The target was the YbaK/prolyl-tRNA synthetase associated region from Desulfurococcaceae.

Target sequence: MSRRGTPERVRGLLEEKGVWYRFYEFPEHTATVEAAVKQVGADPGRIIKTLILIDDEGNYVAAIIPGNKRLSLEKLSRIIGKKLRLARAREVEKATGYPVGAVPPVGHGLKTYVDREVLNVETVIGGGGSTHSLLEMRTKDLLALIQPTVSDIAE

Starting minibinder: MELSPDMEKLIEEVAKSAAEKLKDVKDPEAIALKAFDSIMMYSTSLSPAELKEFIEEDPEDMAIFNKLKELIKELKQ

Structure prediction before any mutation:
Amino acid sequence: MSRRGTPERVRGLLEEKGVWYRFYEFPEHTATVEAAVKQVGADPGRIIKTLILIDDEGNYVAAIIPGNKRLSLEKLSRIIGKKLRLARAREVEKATGYPVGAVPPVGHGLKTYVDREVLNVETVIGGGGSTHSLLEMRTKDLLALIQPTVSDIAE
Amino acid sequence: MELSPDMEKLIEEVAKSAAEKLKDVKDPEAIALKAFDSIMMYSTSLSPAELKEFIEEDPEDMAIFNKLKELIKELKQ
């Protein structure tokens, strides 16, 4: 049975794995980087975004980059060896179970590429599984859970 | 096209924020493109024209974009 992504699902995963996290829920949305910075207030440098891409064979991949950077499709395409486009809103939800703007950095099950600059902070703040929640976790725990390819993919 | 309740709520909230932030921009479509870019977290080098072409290729993206534009137009009255 297919299940919708929820904040409870991603928190349940982290609790099952014994991973420290901090969860934030807000009356106003956090589905854009600017909104997330506004709601958190401090440490905008810890904000990350999880972008979903589709390759020319129809496979989904995830890219995690700092919130203040842009994904380079060219750099990522060279690493993967395939042409890429950004996933559309319905494709994000199909691929991850989460609505666009809500995708957590873990729990989606996709092969993940992480920009090397994400490793510059000890904790990261990303989507919390809804458009009104954020999730903070240790960067090293993120890497251990998703075992990504770490590379230079942002600009 | 029918959008999910979560998407409808997000569109409404982002349209309000964008209309307030970009209140000096007269063209509701220009504001809607920036709002759409923010929702999708597109952090690529697409120009406004390229983004609009990308949106126009997909009925759901068009529905999201049109709803953003509609709400922004109302808010600027």
């Amino acid at each position: 049975m297919s299940r919708r992504g929820t904040p409870e699902r991603v928190r349940g995963l982290l609790e099952e794995k014994g991973v420290w996290y901090r969860f934030y829920e807000f009356p106003e949305h956090t589905a854009t980087v600017e909104a997330a910075v506004k709601q958190v207030g401090a440490d905008p440098g810890r904000i990350i975004k999880t972008l979903i891409l589709i390759d020319d064979e129809g496979n989904y991949v995830a890219a995690i980059i700092p919130g203040n950077k842009r994904l380079s499709l060219e750099k990522l395409s060279r690493i993967i060896g395939k042409k890429l486009r950004l996933a559309r809103a319905r494709e994000v939800e199909k691929a991850t179970g989460y609505p666009v703007g809500a995708v957590p950095p873990v729990g989606h099950g996709l092969k993940t590429y992480v920009d090397r600059e994400v490793l510059n902070v000890e904790t990261v703040i990303g989507g919390g599984g809804s458009t009104h929640s954020l999730l903070e976790m240790r960067t090293k725990d993120l890497l251990a859970l998703i075992q990504p390819t770490v590379s230079d993919i942002a600009e | 096209m029918e959008l999910s309740p979560d998407m409808e709520k997000l569109i409404e909230e982002v349209a309000k924020s964008a209309a307030e932030k970009l209140k000096d921009v007269k063209d509701p479509e220009a504001i809607a493109l920036k709002a759409f870019d923010s929702i999708m977290m597109y952090s690529t080098s697409l120009s406004p024209a390229e983004l609009k072409e990308f949106i126009e290729e997909d009925p759901e993206d068009m529905a999201i974009f049109n709803k953003l534009k509609e709400l922004i137009k109302e808010l600027k009255q």

All structures and binding effects described here were computed, not measured.

## Trial 1: Met41 and Ser45

With phenylalanine in place of Met41 and tyrosine in place of Ser45, the binder was predicted to be a hit comparable to the parent sequence. Phe41 left the target's Ala31 and Thr32 for Lys49 and Leu51, while Tyr45 traded a hydrogen bond to target Glu155 for packing against Leu73 and Leu86. Gains and losses apparently balanced, and neither swap was kept.

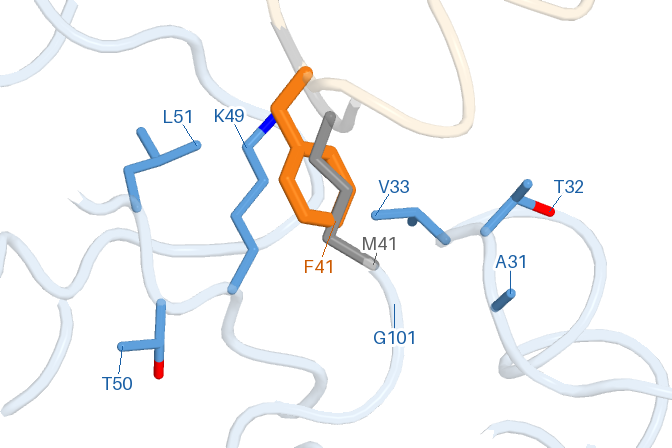
Phenylalanine (new, orange) in place of Met41 (old, gray), with target Ala31, Thr32, Lys49 and Leu51 in blue. These views use one predicted model apiece and draw its polar contacts as dashes; the description keeps to bonds found in a majority of the models.

## Trial 2: Leu10 and Glu57

The variant with tryptophan in place of both Leu10 and Glu57 lost predicted affinity. Leu10 had rested against the target's His29 and Ala31, and Glu57 had formed a salt bridge with its Arg88. The variant could not be placed reliably on the target, so added bulk and lost charge were only possible causes.

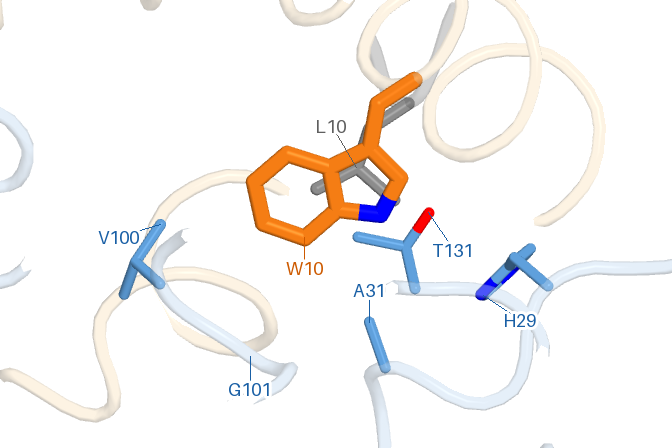
Tryptophan in place of Leu10, with target His29, Ala31 and Thr131.

## Trial 3: Met7 and Ile55

With serine in place of Met7 and tyrosine in place of Ile55, the complex was expected to form less readily. Met7 had grazed the target's Ala89 and Val100, whereas serine made no lasting contact. Tyr55, like isoleucine, only brushed target Arg88. The binder's Met40 also left Val100, so weaker hydrophobic packing may have contributed.

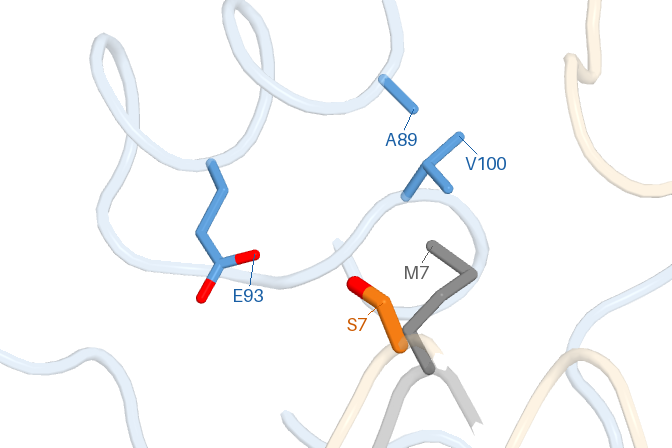
Serine in place of Met7, with target Ala89 and Val100.

## Trial 4: Tyr42

Phenylalanine in place of Tyr42 was judged stabilizing for the modelled complex. Both rings packed against the target's Leu86, and the binder's neighboring Met41 gained contact with target Lys49. Removing the hydroxyl plausibly suited this nonpolar patch, since burying a polar group without a partner is costly. The swap entered the parent sequence.

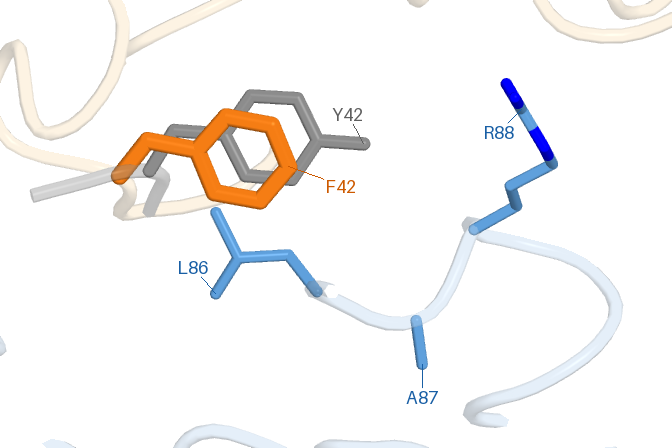
Phenylalanine in place of Tyr42, with target Leu86, Ala87 and Arg88.

## Trial 5: Phe42 and Glu60

Leucine in place of Phe42, with aspartate in place of Glu60, gave a weaker predicted hit than the parent sequence. Leu42 still met the target's Leu86, and Asp60 added a salt bridge with target Arg90, but binder Met41 lost Lys49. Leucine may have filled the space less well, though the paired swaps left the cause open.

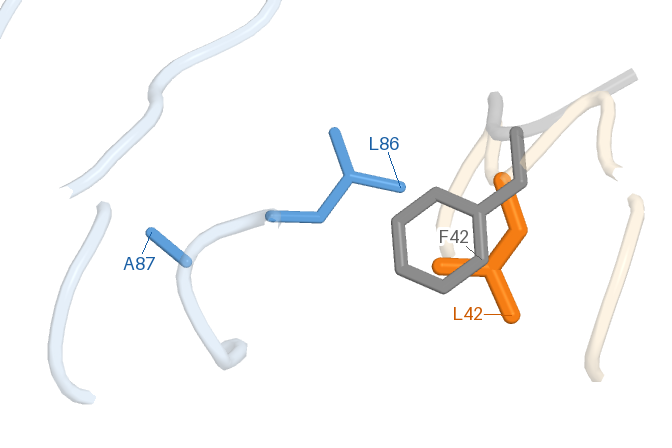
Leucine in place of Phe42, with target Leu86 and Ala87.

## Trial 6: Ser45 and Phe54

The variant carrying tyrosine in place of Ser45 and glutamine in place of Phe54 lost computed affinity. Tyr45 lay against the target's Arg70, Leu73 and Leu86 but gave up serine's hydrogen bond to the Leu71 backbone. Phe54 had packed on target Leu86 and Arg88 and hydrogen-bonded to Arg88 through its backbone, while Gln54 scarcely reached that arginine. New salt bridges from binder Asp58 and Glu60 apparently did not compensate.

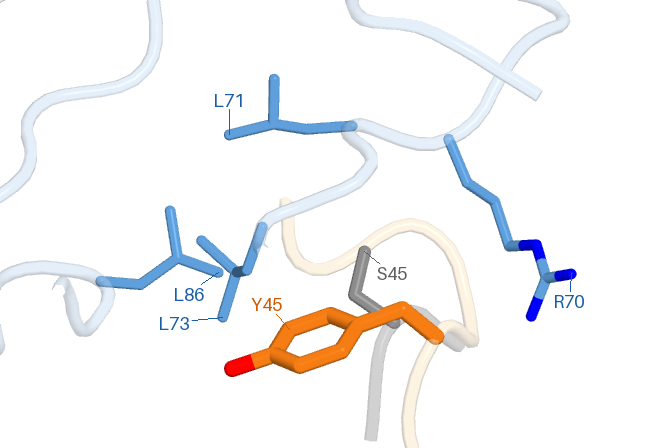
Tyrosine in place of Ser45, with target Arg70, Leu71, Leu73 and Leu86.

## Trial 7: Asp58

With leucine in place of Asp58, the complex was predicted to form far less readily. Aspartate had packed against the target's Arg88 and paired with its Arg90. No trustworthy bound arrangement emerged for the variant. Beyond removing a charge, the swap put a bulky, greasy side chain in a loop facing arginines, which may have been the greater problem.

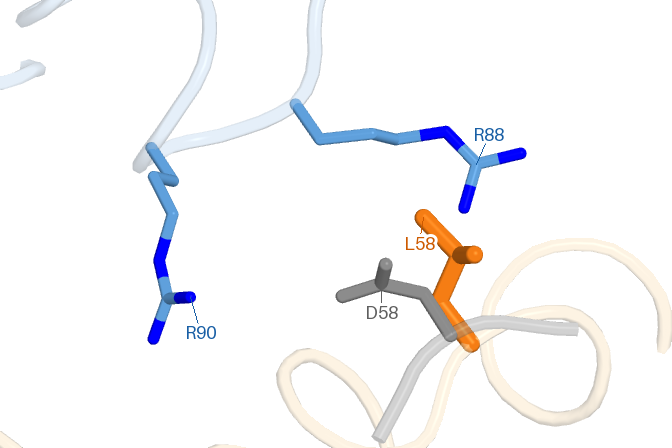
Leucine in place of Asp58, with target Arg88 and Arg90.

## Trial 8: Ile39 and Leu46

Methionine in place of Ile39, together with tyrosine in place of Leu46, was computed to stabilize binding. Met39, like isoleucine, only skimmed the target around Thr32 and Val100. Leu46 had hardly reached target Leu86, but Tyr46 packed against it and hydrogen-bonded to its backbone, making tyrosine the likelier contributor. Elsewhere, binder Leu10 moved onto target Thr131, and binder Ser17 bonded to His29. Both swaps joined the parent sequence.

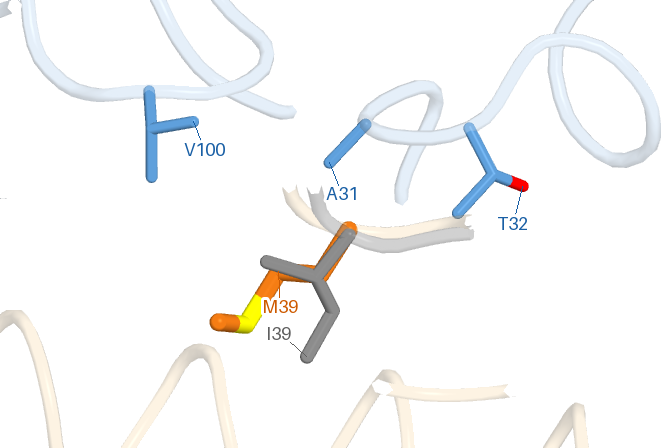
Methionine in place of Ile39, with target Ala31, Thr32 and Val100.

## Trial 9: Met39 and Phe42

The binder with tryptophan in place of Met39 and methionine in place of Phe42 was a predicted hit on a par with the parent sequence. Trp39 settled against the target's Ala31, and Met42 packed on target Lys49 rather than Leu86. A flexible nonpolar side chain thus seemed acceptable at position 42, at least alongside Trp39. Neither swap was retained.

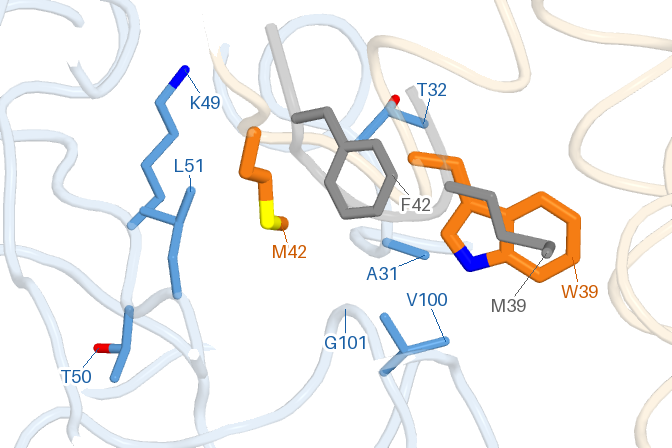
Methionine in place of Phe42 and tryptophan in place of Met39, with target Ala31, Lys49 and Leu51.

## Trial 10: Leu10

The variant with glutamate in place of Leu10 lost predicted affinity. Glu10 kept leucine's packing against the target's Thr131 and added hydrogen bonds to it and His29. However, the binder shifted, breaking its Ser17 bond to target His29, its Lys21 salt bridge to Glu34 and its Ser38 contact with Thr32. The local gain seemed to come at the expense of the wider fit.

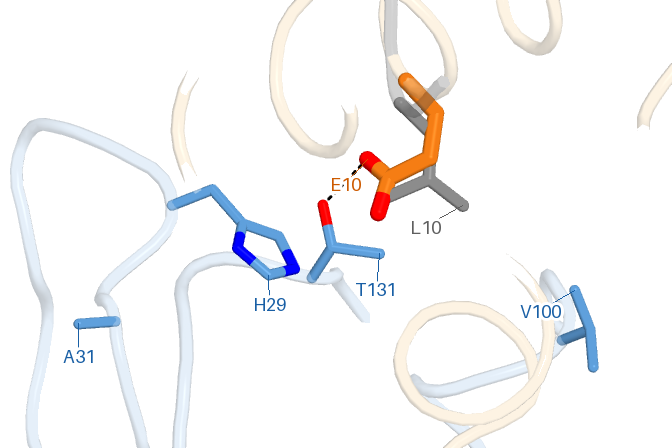
Glutamate in place of Leu10, with target His29 and Thr131.

## Trial 11: Lys21 and Thr44

With arginine in place of Lys21 and glycine in place of Thr44, the complex was expected to form far more readily. Arg21 still packed against the target's Glu34, though without lysine's salt bridge, and Gly44 preserved the backbone hydrogen bond to target Arg70. These contacts did not explain the gain. Glycine may have let the loop adopt a less strained shape, but neither swap was tested alone. Both passed into the parent sequence.

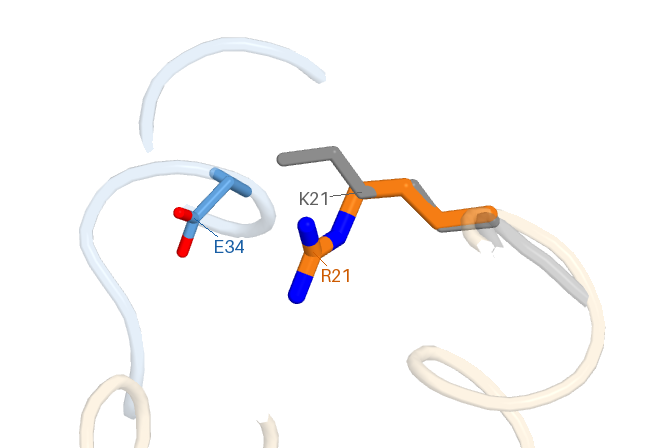
Arginine in place of Lys21, with target Glu34.

## Trial 12: Val14 and Ser45

Glutamine in place of Val14, plus tyrosine in place of Ser45, was destabilizing in the prediction. Position 14 stayed at the fringe of the target's His29 and Thr32. Tyr45 again exchanged the bond to the target's Leu71 backbone for packing on Arg70, Leu73 and Leu86, while binder Tyr46 lost its hold on both Leu73 and Leu86. The adjacent tyrosines probably competed for one patch.

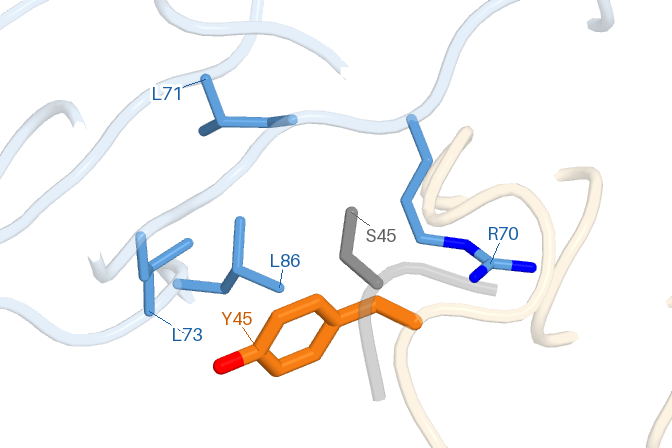
Tyrosine in place of Ser45, with target Arg70, Leu71, Leu73 and Leu86.

## Trial 13: Asp6 and Leu10

Leucine in place of Asp6 and alanine in place of Leu10 made the binder a weaker predicted hit. The Asp6 salt bridge to the target's Arg4 and the Leu10 packing on its Thr131 both vanished, and neither replacement found a stable partner. Binder Ser17 also released target His29, suggesting that the first helix had loosened.

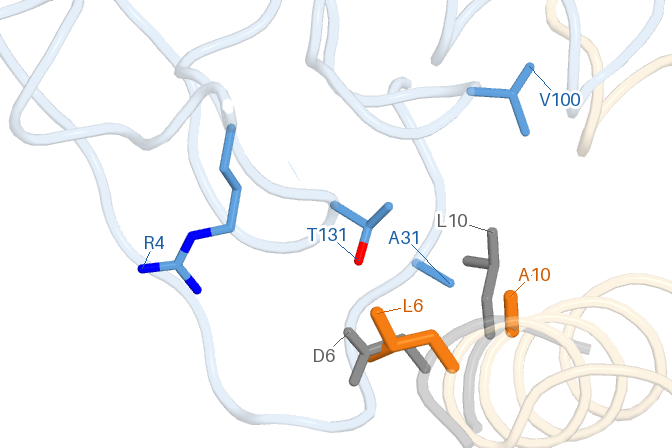
Alanine in place of Leu10 and leucine in place of Asp6, with target Arg4 and Thr131.

## Trial 14: Phe42 and Asp61

The variant with glutamine in place of Phe42 and alanine in place of Asp61 suffered a large loss of predicted affinity. Gln42 touched the target's Leu51 instead of Leu86, bringing a polar amide to a nonpolar surface. Ala61 lost aspartate's packing and salt bridge with target Arg88. Either swap could have accounted for the drop.

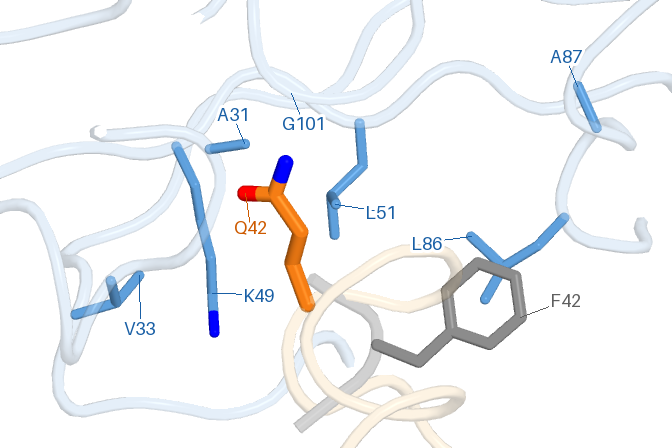
Glutamine in place of Phe42, with target Lys49, Leu51 and Leu86.

## Trial 15: Met40 and Phe42

Given leucine in place of Met40 and valine in place of Phe42, the binder was expected to form its complex less readily. Leu40 kept the target's Ala89 and Val100 but no longer reached Arg88. Val42 still touched target Leu86, though with much less surface to offer than a ring. Shorter, branched side chains may have fitted less snugly here.

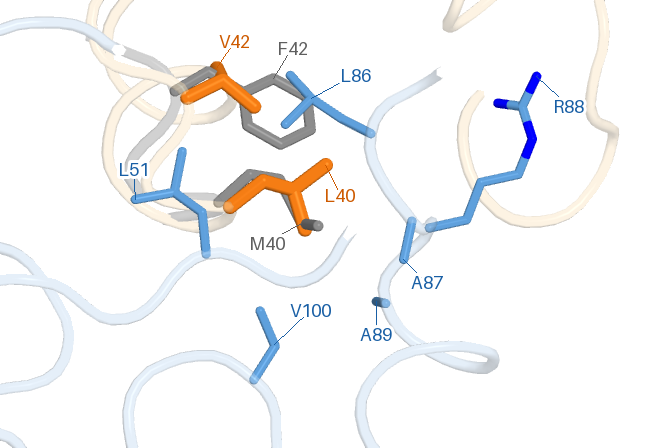
Leucine in place of Met40 and valine in place of Phe42, with target Leu86, Arg88, Ala89 and Val100.

## Trial 16: Tyr46

Tryptophan in place of Tyr46 was predicted to destabilize binding. Tyrosine had packed against the target's Leu73 and Leu86 and bonded to the Leu86 backbone, whereas tryptophan held no consistent contact. Binder Ser45 also lost its bond to target Leu71. The double ring was probably too large for the site.

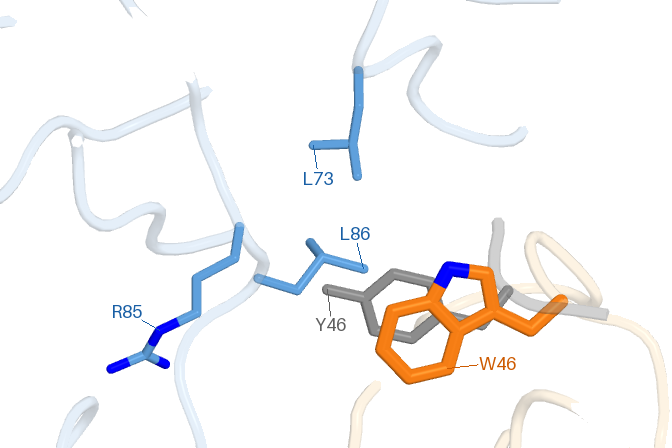
Tryptophan in place of Tyr46, with target Leu73, Arg85 and Leu86.

## Trial 17: Tyr46

The binder with glutamine in place of Tyr46 came out as a weaker predicted hit. Gln46 still packed on the target's Leu86 but lost both Leu73 and the backbone hydrogen bond, and binder Ser45 again let go of target Leu71. A flexible amide seemed a poor substitute for a flat ring on this hydrophobic surface.

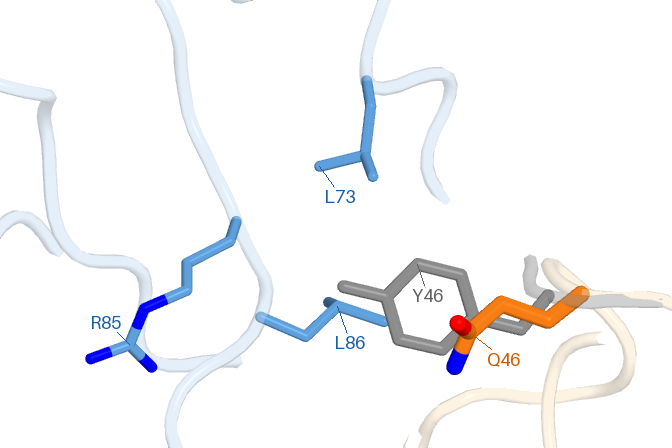
Glutamine in place of Tyr46, with target Leu73, Arg85 and Leu86.

## Trial 18: Tyr46 and Asp58

The variant with phenylalanine in place of Tyr46 and alanine in place of Asp58 roughly kept its predicted affinity. Phe46 stayed on the target's Leu86, without the hydrogen bond or the Leu73 contact. Ala58 packed against target Arg88 but could not pair with Arg90. Neither polar interaction appeared essential, although a new backbone bond from binder Met41 to target Lys49 may have compensated. This hinted that leucine's bulk, more than the missing charge, had hurt in trial 7. The swaps were not adopted.

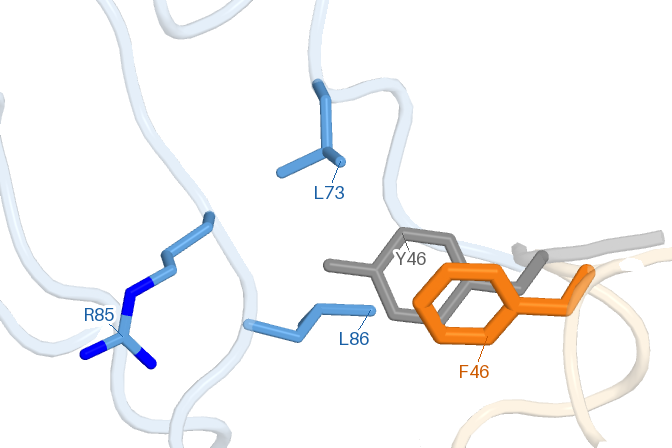
Phenylalanine in place of Tyr46, with target Leu73, Arg85 and Leu86.

## The final design

The best design came from trial 11 and carried Arg21, Met39, Phe42, Gly44 and Tyr46. It was predicted to bind far better than the starting minibinder, with a confidently modelled interface.

Final sequence: MELSPDMEKLIEEVAKSAAERLKDVKDPEAIALKAFDSMMMFSGSYSPAELKEFIEEDPEDMAIFNKLKELIKELKQ

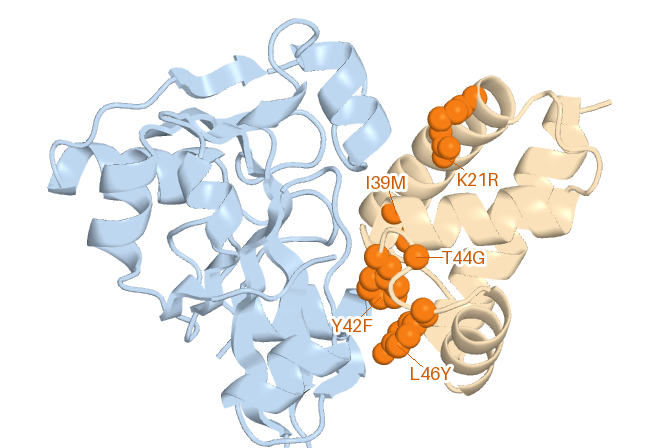
The whole final complex, with the target pale blue, the binder pale orange and the side chains that differ from the start as orange spheres.

## What this target wants

The predictions favored a binder loop covering the target's Leu73 and Leu86. Phenylalanine suited binder position 42, with methionine tolerated in one pairing, and tyrosine or possibly phenylalanine suited position 46. Between them, small residues bonded to target Lys49, Arg70 and Leu71, with Gly44 arriving alongside Arg21 in the large gain.

Around the target's Arg88 and Arg90, the favored design combined packing from binder Met40 and Phe54 with acidic residues at 57, 58, 60 and 61, though alanine seemed tolerable at 58. On the first helix, it kept Asp6 paired with target Arg4 and the medium-sized, nonpolar Leu10 against Thr131.

The clearest swaps to avoid were leucine at binder position 58, glutamate at 10, and tryptophan or glutamine at 46. Paired swaps also cautioned against polar or small branched residues at 42 and a second tyrosine at 45. Added contacts often failed to improve predicted binding when existing ones were lost.